The target was a PAS domain-containing protein from Planctomycetia.

Target sequence: MTESLLLDPDDVLATAPEAFRRVWRSGLDQPGFALLRLARKVNSRELRHAMVEMVTAFPVAFVPERFGRFDQQVSSKFHRDGAPPASLLVLGYEPTRVRSRFWIADATAAAVRAGVALIEYLAAHNPMFPAGEAELAPFITEVRLPHGESFIVVVNNSQLPFDPGTGNPLGVLHKAVIESPDPTGRRVINSVGFTPHKEGVSGLPPAELERFLARDDLD

Starting minibinder: MIRTLTFKGVDEDDIDENNPFDVELEDYVDDDDKDDLEALKDAYESDKDGKRIQFWMDERGDLVIEFRV

Computed backbone of the complex, before any changes:
């Protein structure tokens, strides 16, 4: 199921449980990502507040470990963002004229089908190269982005093995392709990396979150 | 334990699938991370089964190498 969800920035509780269920999966029957469209137009700060408030509403406690706000007009290869092994990535996109396409690859499922550990699978079939991406083809899903609107993509960014006994969060890889970069415009992405809150694990200080929520500048 | 190093400005066309260290990675990493780069090189030299190291190009166009210590 890859249909988008509708997020009301004034009532994130209505959507947070379903977003969590799709994204923070411990089984391969969920997609490991969700596309959220906003129920109304929002400015950049409202978008960032909705991103954080939605995660706060999840039934697992998360702490932020990484913030970013940047103009991103460079195509990528399939990857995870650098993060702890249990990782939730929330990407808030501002309206832009720059067209892009976005894909998810379920490399965890691919490794399970091949009967090997995820890290071993990725070493043998690294999807930054054409041959490795071709091996992943049955596990690739395009996320159809709404052009010219704000939206949020939530990604299970974890790199942990499938283990039914432990209930690990099961990550996916992501890739964006920029169709036509526009040096006179911007494609602004607001990025927050989260990791589960555990004893002895603190996130970034509250002042960093406050700065992220209030800033106007780009990285 | 997984460690992560980011190398800014590496041209993806220069990266060899079989040996990413043909690129002079020291030129693309901050001085503060050079001890971790040496640990990465040691891990690569000992990683005969391909179980400790992964690399990719991220959404910023930077080379990212994750390695297990």
């Amino acid at each position: 199921m890859t249909e988008s969800l509708l997020l009301d920035p004034d009532d994130v509780l209505a959507t947070a449980p379903e977003a969590f269920r799709r994204v923070w999966r411990s089984g391969l029957d969920q997609p490991g990502f969700a596309l959220l469209r906003l129920a109304r137009k929002v400015n950049s700060r409202e978008l960032r507040h909705a991103m954080v408030e939605m995660v706060t509403a999840f039934p697992v406690a998360f702490v932020p470990e990484r913030f970013g706000r940047f103009d991103q007009q460079v195509s990528s290869k399939f990857h995870r963002d650098g993060a702890p092994p249990a990782s939730l990535l929330v990407l808030g996109y501002e309206p832009t004229r720059v067209r892009s396409r976005f894909w998810i690859a379920d490399a965890t499922a691919a490794a399970v089908r091949a009967g090997v550990a995820l890290i071993e699978y990725l070493a043998a079939h690294n999807p930054m190269f054409p041959a490795g991406e071709a091996e992943l083809a049955p596990f690739i899903t395009e996320v159809r982005l709404p052009h010219g609107e704000s939206f949020i993509v939530v990604v299970n960014n974890s790199q942990l093995p499938f283990d039914p006994g432990t209930g690990n969060p099961l990550g996916v890889l992501h890739k964006a392709v920029i169709e036509s970069p526009d040096p006179t415009g911007r494609r602004v992405i607001n990025s927050v990396g989260f990791t589960p809150h555990k004893e002895g694990v603190s996130g970034l200080p509250p002042a960093e979150l406050e700065r992220f929520l209030a800033r106007d500048d780009l990285d | 334990m997984i460690r992560t190093l980011t190398f800014k400005g590496v041209d993806e066309d220069d990266i060899d699938e079989n040996n990413p260290f043909d690129v002079e990675l020291e030129d693309y990493v901050d001085d503060d991370d050079k001890d971790d780069l040496e640990a990465l090189k040691d891990a690569y030299e000992s990683d005969k089964d391909g179980k400790r190291i992964q690399f990719w190009m991220d959404e910023r166009g930077d080379l990212v190498i994750e390695f297990r210590v």

All structures and binding outcomes here are in silico predictions, based on how a model rated the interface rather than on measurements.

## Round 1: position 54

The first edit was p.Gln54Tyr, in the binder's second strand. Gln54 had no assignable contacts because the starting design could not be placed reliably. Predicted affinity rose sharply, making this the running best. Tyr54 lay against target Leu122, Asn126 and Gln159, where its broad ring probably supplied an anchor that flexible glutamine could not.

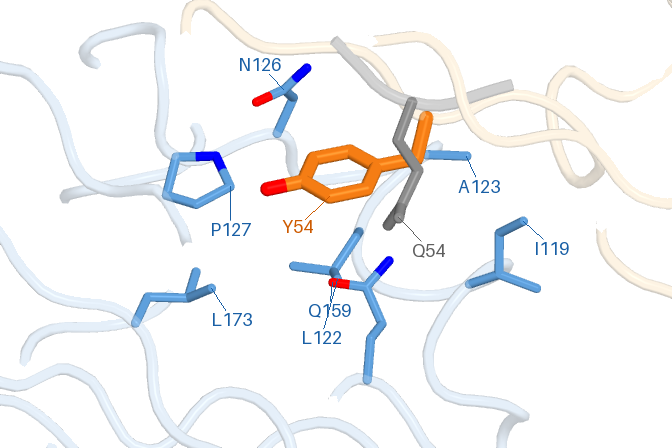
The p.Gln54Tyr edit near target Leu122, Asn126 and Gln159, with the old side chain gray, the new one orange and target residues blue. Only one of the repeated predictions is pictured each time, with dashes for its possible hydrogen bonds; the text follows the consensus of the predictions, so the two can differ.

## Round 2: position 59

Next, p.Glu59Asp shortened a binder loop residue that formed a salt bridge with target Arg66, touched Asp81 and hydrogen-bonded to the Gly82 backbone. The variant scored below the running best and was dropped. Asp59 hydrogen-bonded to target Gln72, His79 and His174, which apparently did not repay the lost Arg66 and Gly82 interactions in this background.

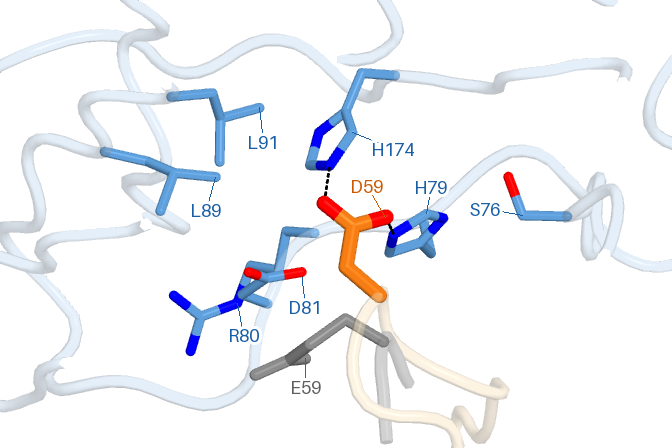
The p.Glu59Asp edit beside target His79, Asp81 and His174.

## Round 3: positions 51 and 56

This round paired p.Lys51Ile with p.Trp56Tyr. Loop residue Lys51 had a salt bridge to target Glu120, while Trp56, in the second strand, rested on target His79 and Arg80 and hydrogen-bonded to the latter's backbone.

The pair was predicted to boost binding, and both edits were kept. Ile51 made no lasting contact, but binder Arg52 took over the bridge. Tyr56 retained the packing without the hydrogen bond, and binder Glu12 reached target Met128. Either edit could have driven the gain.

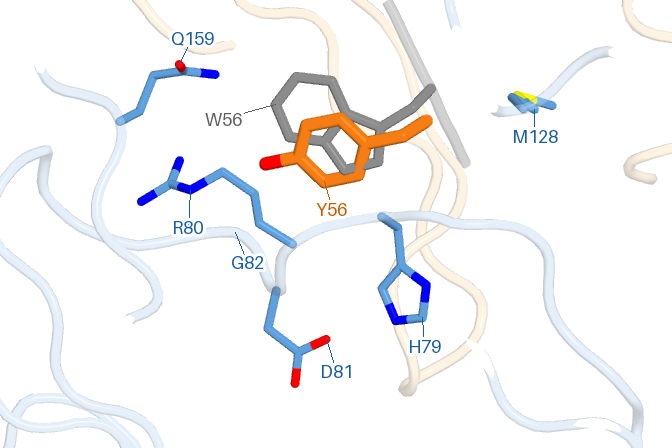
The p.Trp56Tyr edit with target His79 and Arg80.

## Round 4: positions 17 and 58

Before p.Glu17Ile and p.Asp58Thr, loop residue Glu17 touched target Phe129, and second-strand Asp58 sat against the similarly charged target Asp81. Predicted affinity fell, so neither edit stayed. Ile17 still met Phe129 and Thr58 leaned on target His79, but binder Glu12 and Glu59 lost contacts. Those losses may have outweighed any relief of charge repulsion.

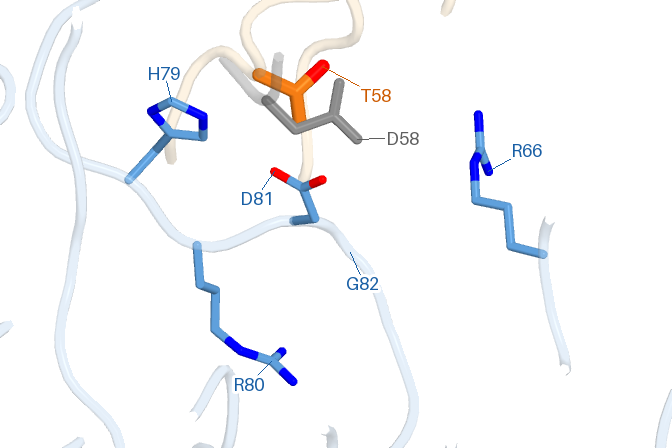
The p.Asp58Thr edit among target Arg66, His79 and Asp81.

## Round 5: position 58

On its own, p.Asp58Glu lengthened the acid lying against target Asp81. Predicted affinity was essentially unchanged, and Asp58 was retained. Glu58 reached target Arg66 for a salt bridge and hydrogen-bonded to the Gly82 backbone, but it lost the packing on Asp81 while staying near its charge. The effects plausibly cancelled.

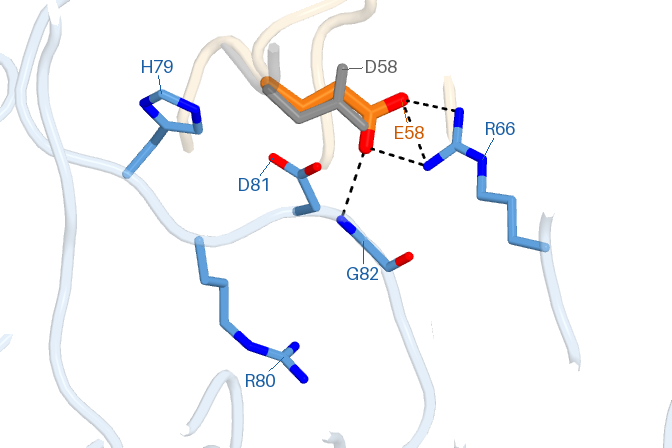
The p.Asp58Glu edit with target Arg66, Asp81 and Gly82.

## Round 6: positions 54 and 58

Here p.Tyr54Ser replaced the ring on target Leu122 and Asn126, and p.Asp58Lys reversed the charge beside target Asp81. The design scored far below the running best and was discarded. It had no dependable binding position. Losing the ring was the likely cause, given round 1, although lysine could also have been repelled by target Arg66.

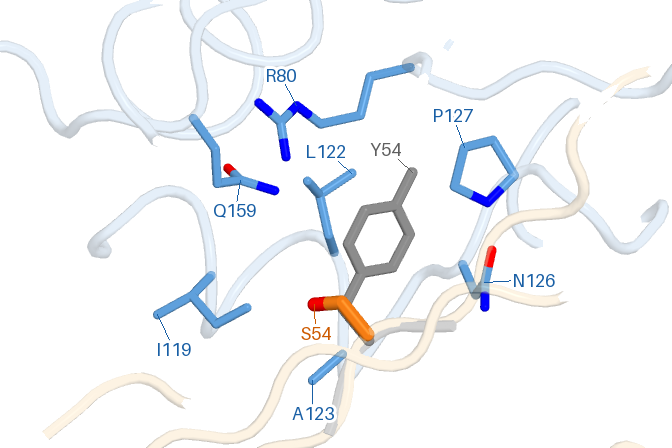
The p.Tyr54Ser edit, overlaid on the earlier pose near target Leu122 and Asn126.

## Round 7: positions 2 and 53

The edits were p.Ile2Arg and p.Ile53Leu. Near the binder's N-terminus, Ile2 packed against target Ile119, while second-strand Ile53 only grazed target Ala123. This variant was predicted to bind much worse and was set aside. The model could not settle on a placement, leaving no contacts to explain why. A charge beside hydrophobic Ile119 might have hurt, as might leucine's weaker preference for strands.

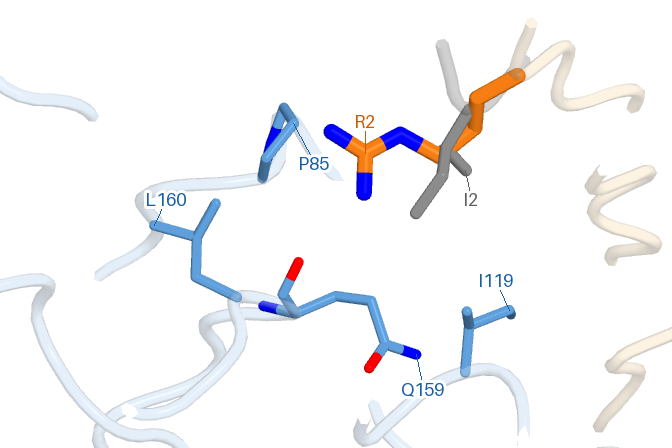
The p.Ile2Arg edit, superimposed on the earlier pose near target Pro85 and Ile119.

## Round 8: positions 52 and 59

Next came p.Arg52Ser with p.Glu59Tyr. Second-strand Arg52 bridged to target Glu120 and touched Ala123; Glu59 now lay on target Phe70 and hydrogen-bonded to Gln72, His79 and Asp81. Predicted affinity was lower, and the running best stood. Ser52 merely brushed Glu120, while Tyr59 packed against Phe70 and Asp81 but kept only the backbone bond to Gln72. Lost polar interactions at either site could account for the decline.

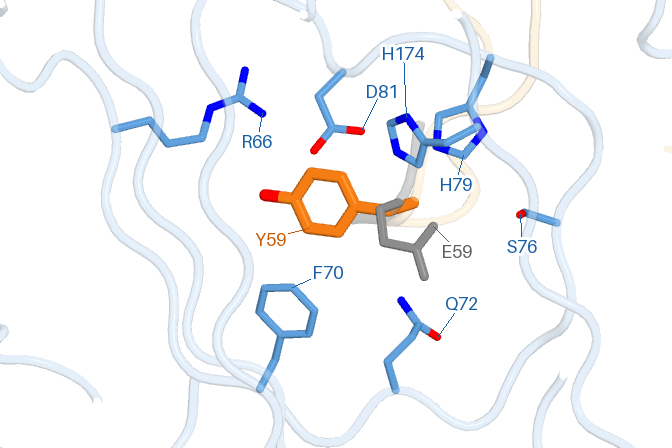
The p.Glu59Tyr edit near target Phe70, Gln72 and Asp81.

## Round 9: positions 55 and 59

This round combined p.Phe55Tyr with p.Glu59Asp. In the second strand, Phe55 contacted target Met128 and Phe129, and its backbone bonded to Asn126. Glu59 still engaged target Phe70, Gln72, His79 and Asp81.

The combination scored above the running best and replaced it. Tyr55 preserved its predecessor's contacts, Asp59 added packing and a hydrogen bond with target His174, and binder Ile15 reached Met128. Since aspartate had lowered predicted affinity in round 2, either its value depended on the surrounding residues or Tyr55 supplied the gain.

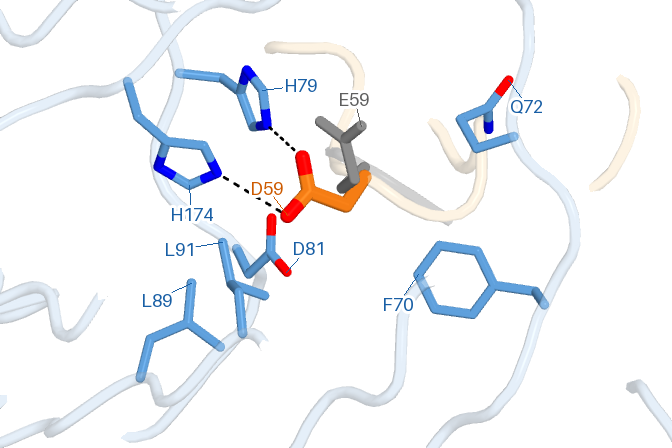
The p.Glu59Asp edit among target Phe70, Gln72, His79 and His174.

## Round 10: positions 54 and 59

The edits p.Tyr54Glu and p.Asp59Ser changed the ring on target Leu122 and Asn126 and the acid bonded to target His79 and His174. Predicted affinity fell steeply, and both were rejected. The binder shifted, with Glu54 hydrogen-bonding to target Gln159 and Ser59 making only glancing contacts. Two anchors had probably been weakened at once.

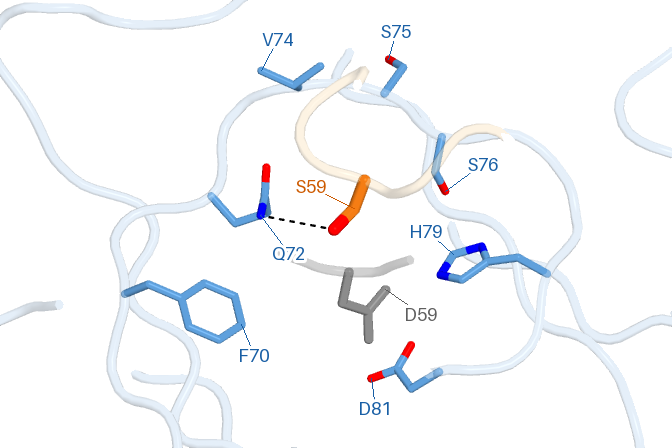
The p.Asp59Ser edit near target Gln72, Val74, Ser76 and His79.

## Round 11: positions 54 and 59 again

With p.Tyr54Gln and p.Asp59Glu, the ring on target Leu122 and the acid at the two target histidines reverted to their starting identities. The result scored far below the running best and was not kept. Like the starting design, it could not be placed with confidence. Glu59 had been compatible with a defined pose earlier, which pointed to losing Tyr54 as the main cause.

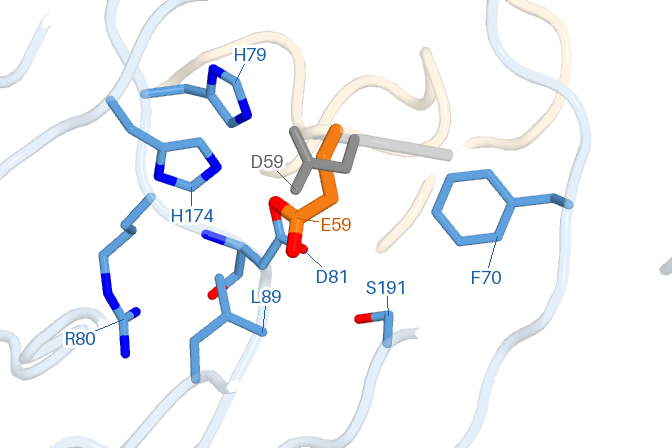
The p.Asp59Glu edit, overlaid on the earlier pose beside target His79 and His174.

## Round 12: positions 56 and 59

Here p.Tyr56Trp accompanied p.Asp59Ser. Tyr56 had rested on target His79, Arg80 and Asp81, while Asp59 held its hydrogen-bond network. The edits were predicted to diminish binding greatly and were dropped. Trp56 regained its bond to the Arg80 backbone, but Ser59 kept only a backbone bond to target Gln72, and binder Asp58 and Arg60 lost their salt bridges. Serine may have loosened that whole stretch, though its effect was not isolated.

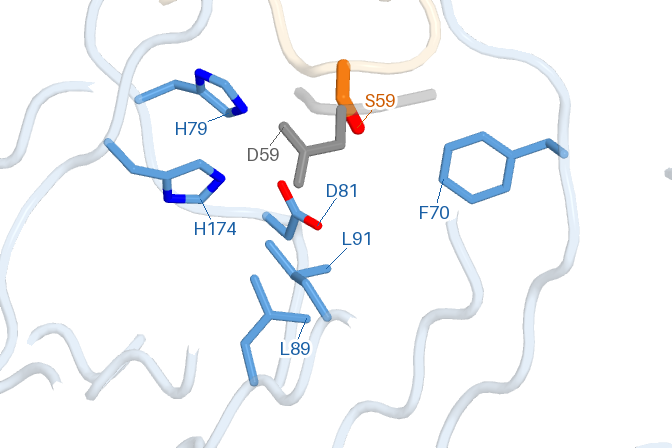
The p.Asp59Ser edit with target Phe70, His79 and His174.

## Round 13: positions 12 and 67

The next pair was p.Glu12Leu and p.Phe67Glu. Binder loop residue Glu12 bridged to target Lys77 and touched Met128; the binder's Phe67, in its third strand, just skimmed target Ile119. Predicted affinity was much lower, so neither edit was carried forward. No reliable pose emerged. Removing the salt bridge could have mattered, or glutamate at 67 could have disturbed the binder's own fold.

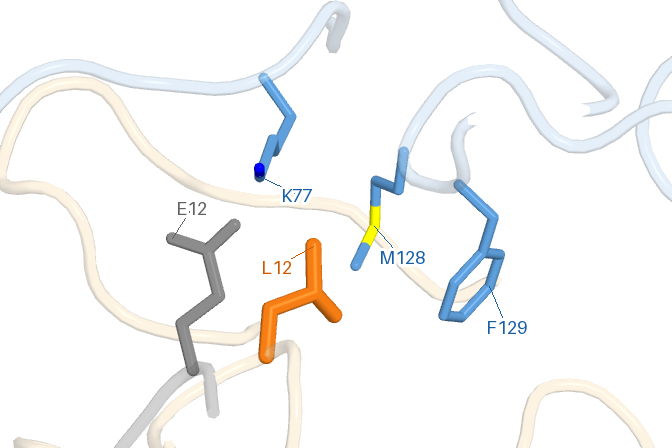
The p.Glu12Leu edit beside target Lys77, Met128 and Phe129.

## Round 14: positions 52 and 60

Two binder arginines changed through p.Arg52Lys and p.Arg60Lys. Arg52 had paired with target Glu120. Loop residue Arg60 had packed against target Arg66 and Phe70, bonded to the target's Phe67 backbone and bridged to Asp219.

The variant was predicted to bind far worse, and both arginines stayed. The lysines made only faint contact, and binder Ile2, Glu12 and Ile15 lost their packing. Charge alone seemed insufficient at one or both sites, perhaps because lysine lacks arginine's flat, multiply hydrogen-bonding tip.

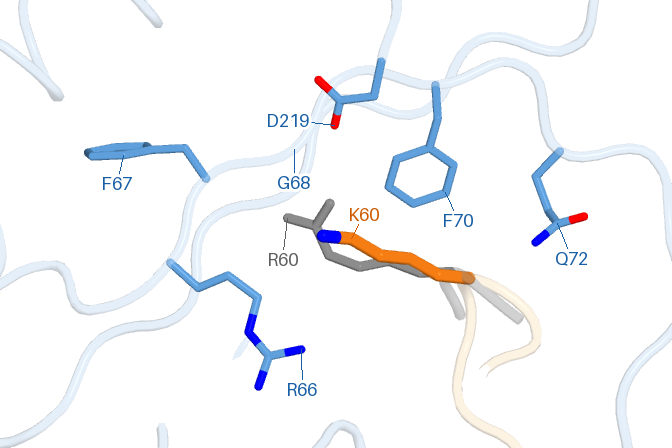
The p.Arg60Lys edit near target Arg66, Phe67 and Asp219.

## Round 15: positions 56 and 60

This time p.Tyr56Trp came with p.Arg60Met, changing the ring on target His79, Arg80 and Asp81 and the partner of target Asp219. The design scored far below the running best and was discarded. Trp56 bonded to the Arg80 backbone again. Met60 kept the packing on target Arg66 and Phe70 but neither polar link, and binder Arg52 lost its bridge. Packing alone may not have sufficed at 60, although tryptophan could have shared the blame.

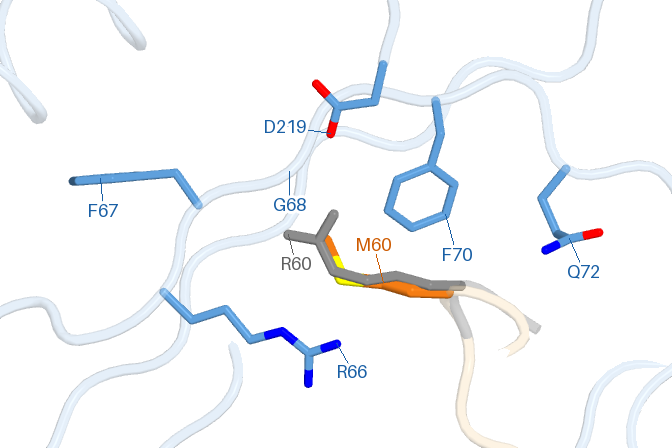
The p.Arg60Met edit with target Arg66, Phe70 and Asp219.

## Round 16: position 15

The single edit p.Ile15Tyr enlarged a binder loop residue resting on target Met128. Predicted affinity fell sharply, and Ile15 remained. Tyr15 found no consistent target contact, and binder Tyr56 lost its packing on target Asp81. The ring possibly did not fit, but these small contact changes did not fully explain so large a drop.

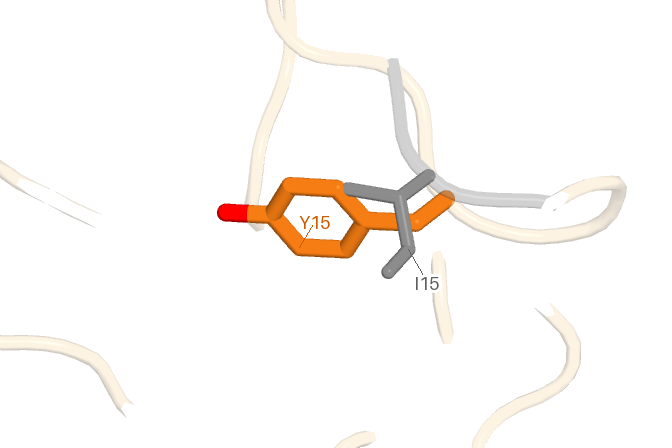
The p.Ile15Tyr edit, with the previous binder laid onto the variant's pose.

## What the predictions favored

The best design overall came from round 9 and scored far above the start. It carried p.Lys51Ile, p.Gln54Tyr, p.Phe55Tyr, p.Trp56Tyr and p.Glu59Asp, and its interface was modelled with confidence.

Final sequence: MIRTLTFKGVDEDDIDENNPFDVELEDYVDDDDKDDLEALKDAYESDKDGIRIYYYMDDRGDLVIEFRV

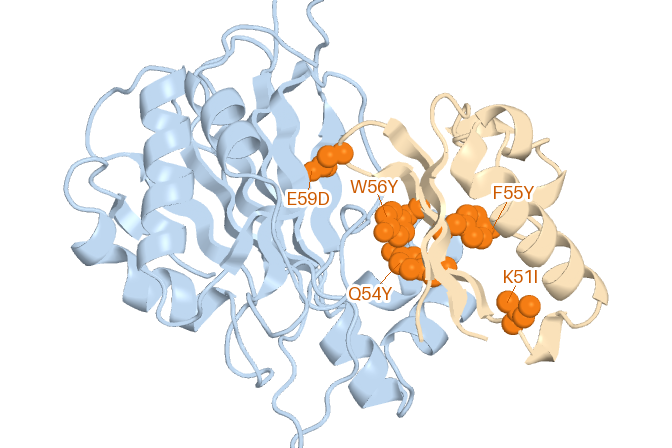
The final complex, with the target pale blue, the binder pale orange and side chains that differ from the start as orange spheres.

The predictions favored a row of aromatics on the binder's second strand. Tyr54, against target Leu122 and Asn126, had the clearest support. Tyr55 on target Met128 and Phe129, and Tyr56 on target His79, Arg80 and Asp81, each arrived with another edit, so their separate contributions remained uncertain.

Around that row, the preferred side chains made specific polar links: Asp59 to target His79 and His174, Arg52 to target Glu120, Arg60 to target Asp219, and either acid at 58 to target Arg66. Binder Glu12, Asp62 and Glu66 added salt bridges to target Lys77, Arg66 and Arg80, respectively, while aliphatic Ile2 and Ile15 covered target Ile119 and Met128.

The predictions argued against tyrosine at 15 and, on evidence from paired edits, against giving up the ring at 54, putting serine or tyrosine at 59, replacing the arginines at 52 and 60, or introducing charge at binder positions 2 and 67.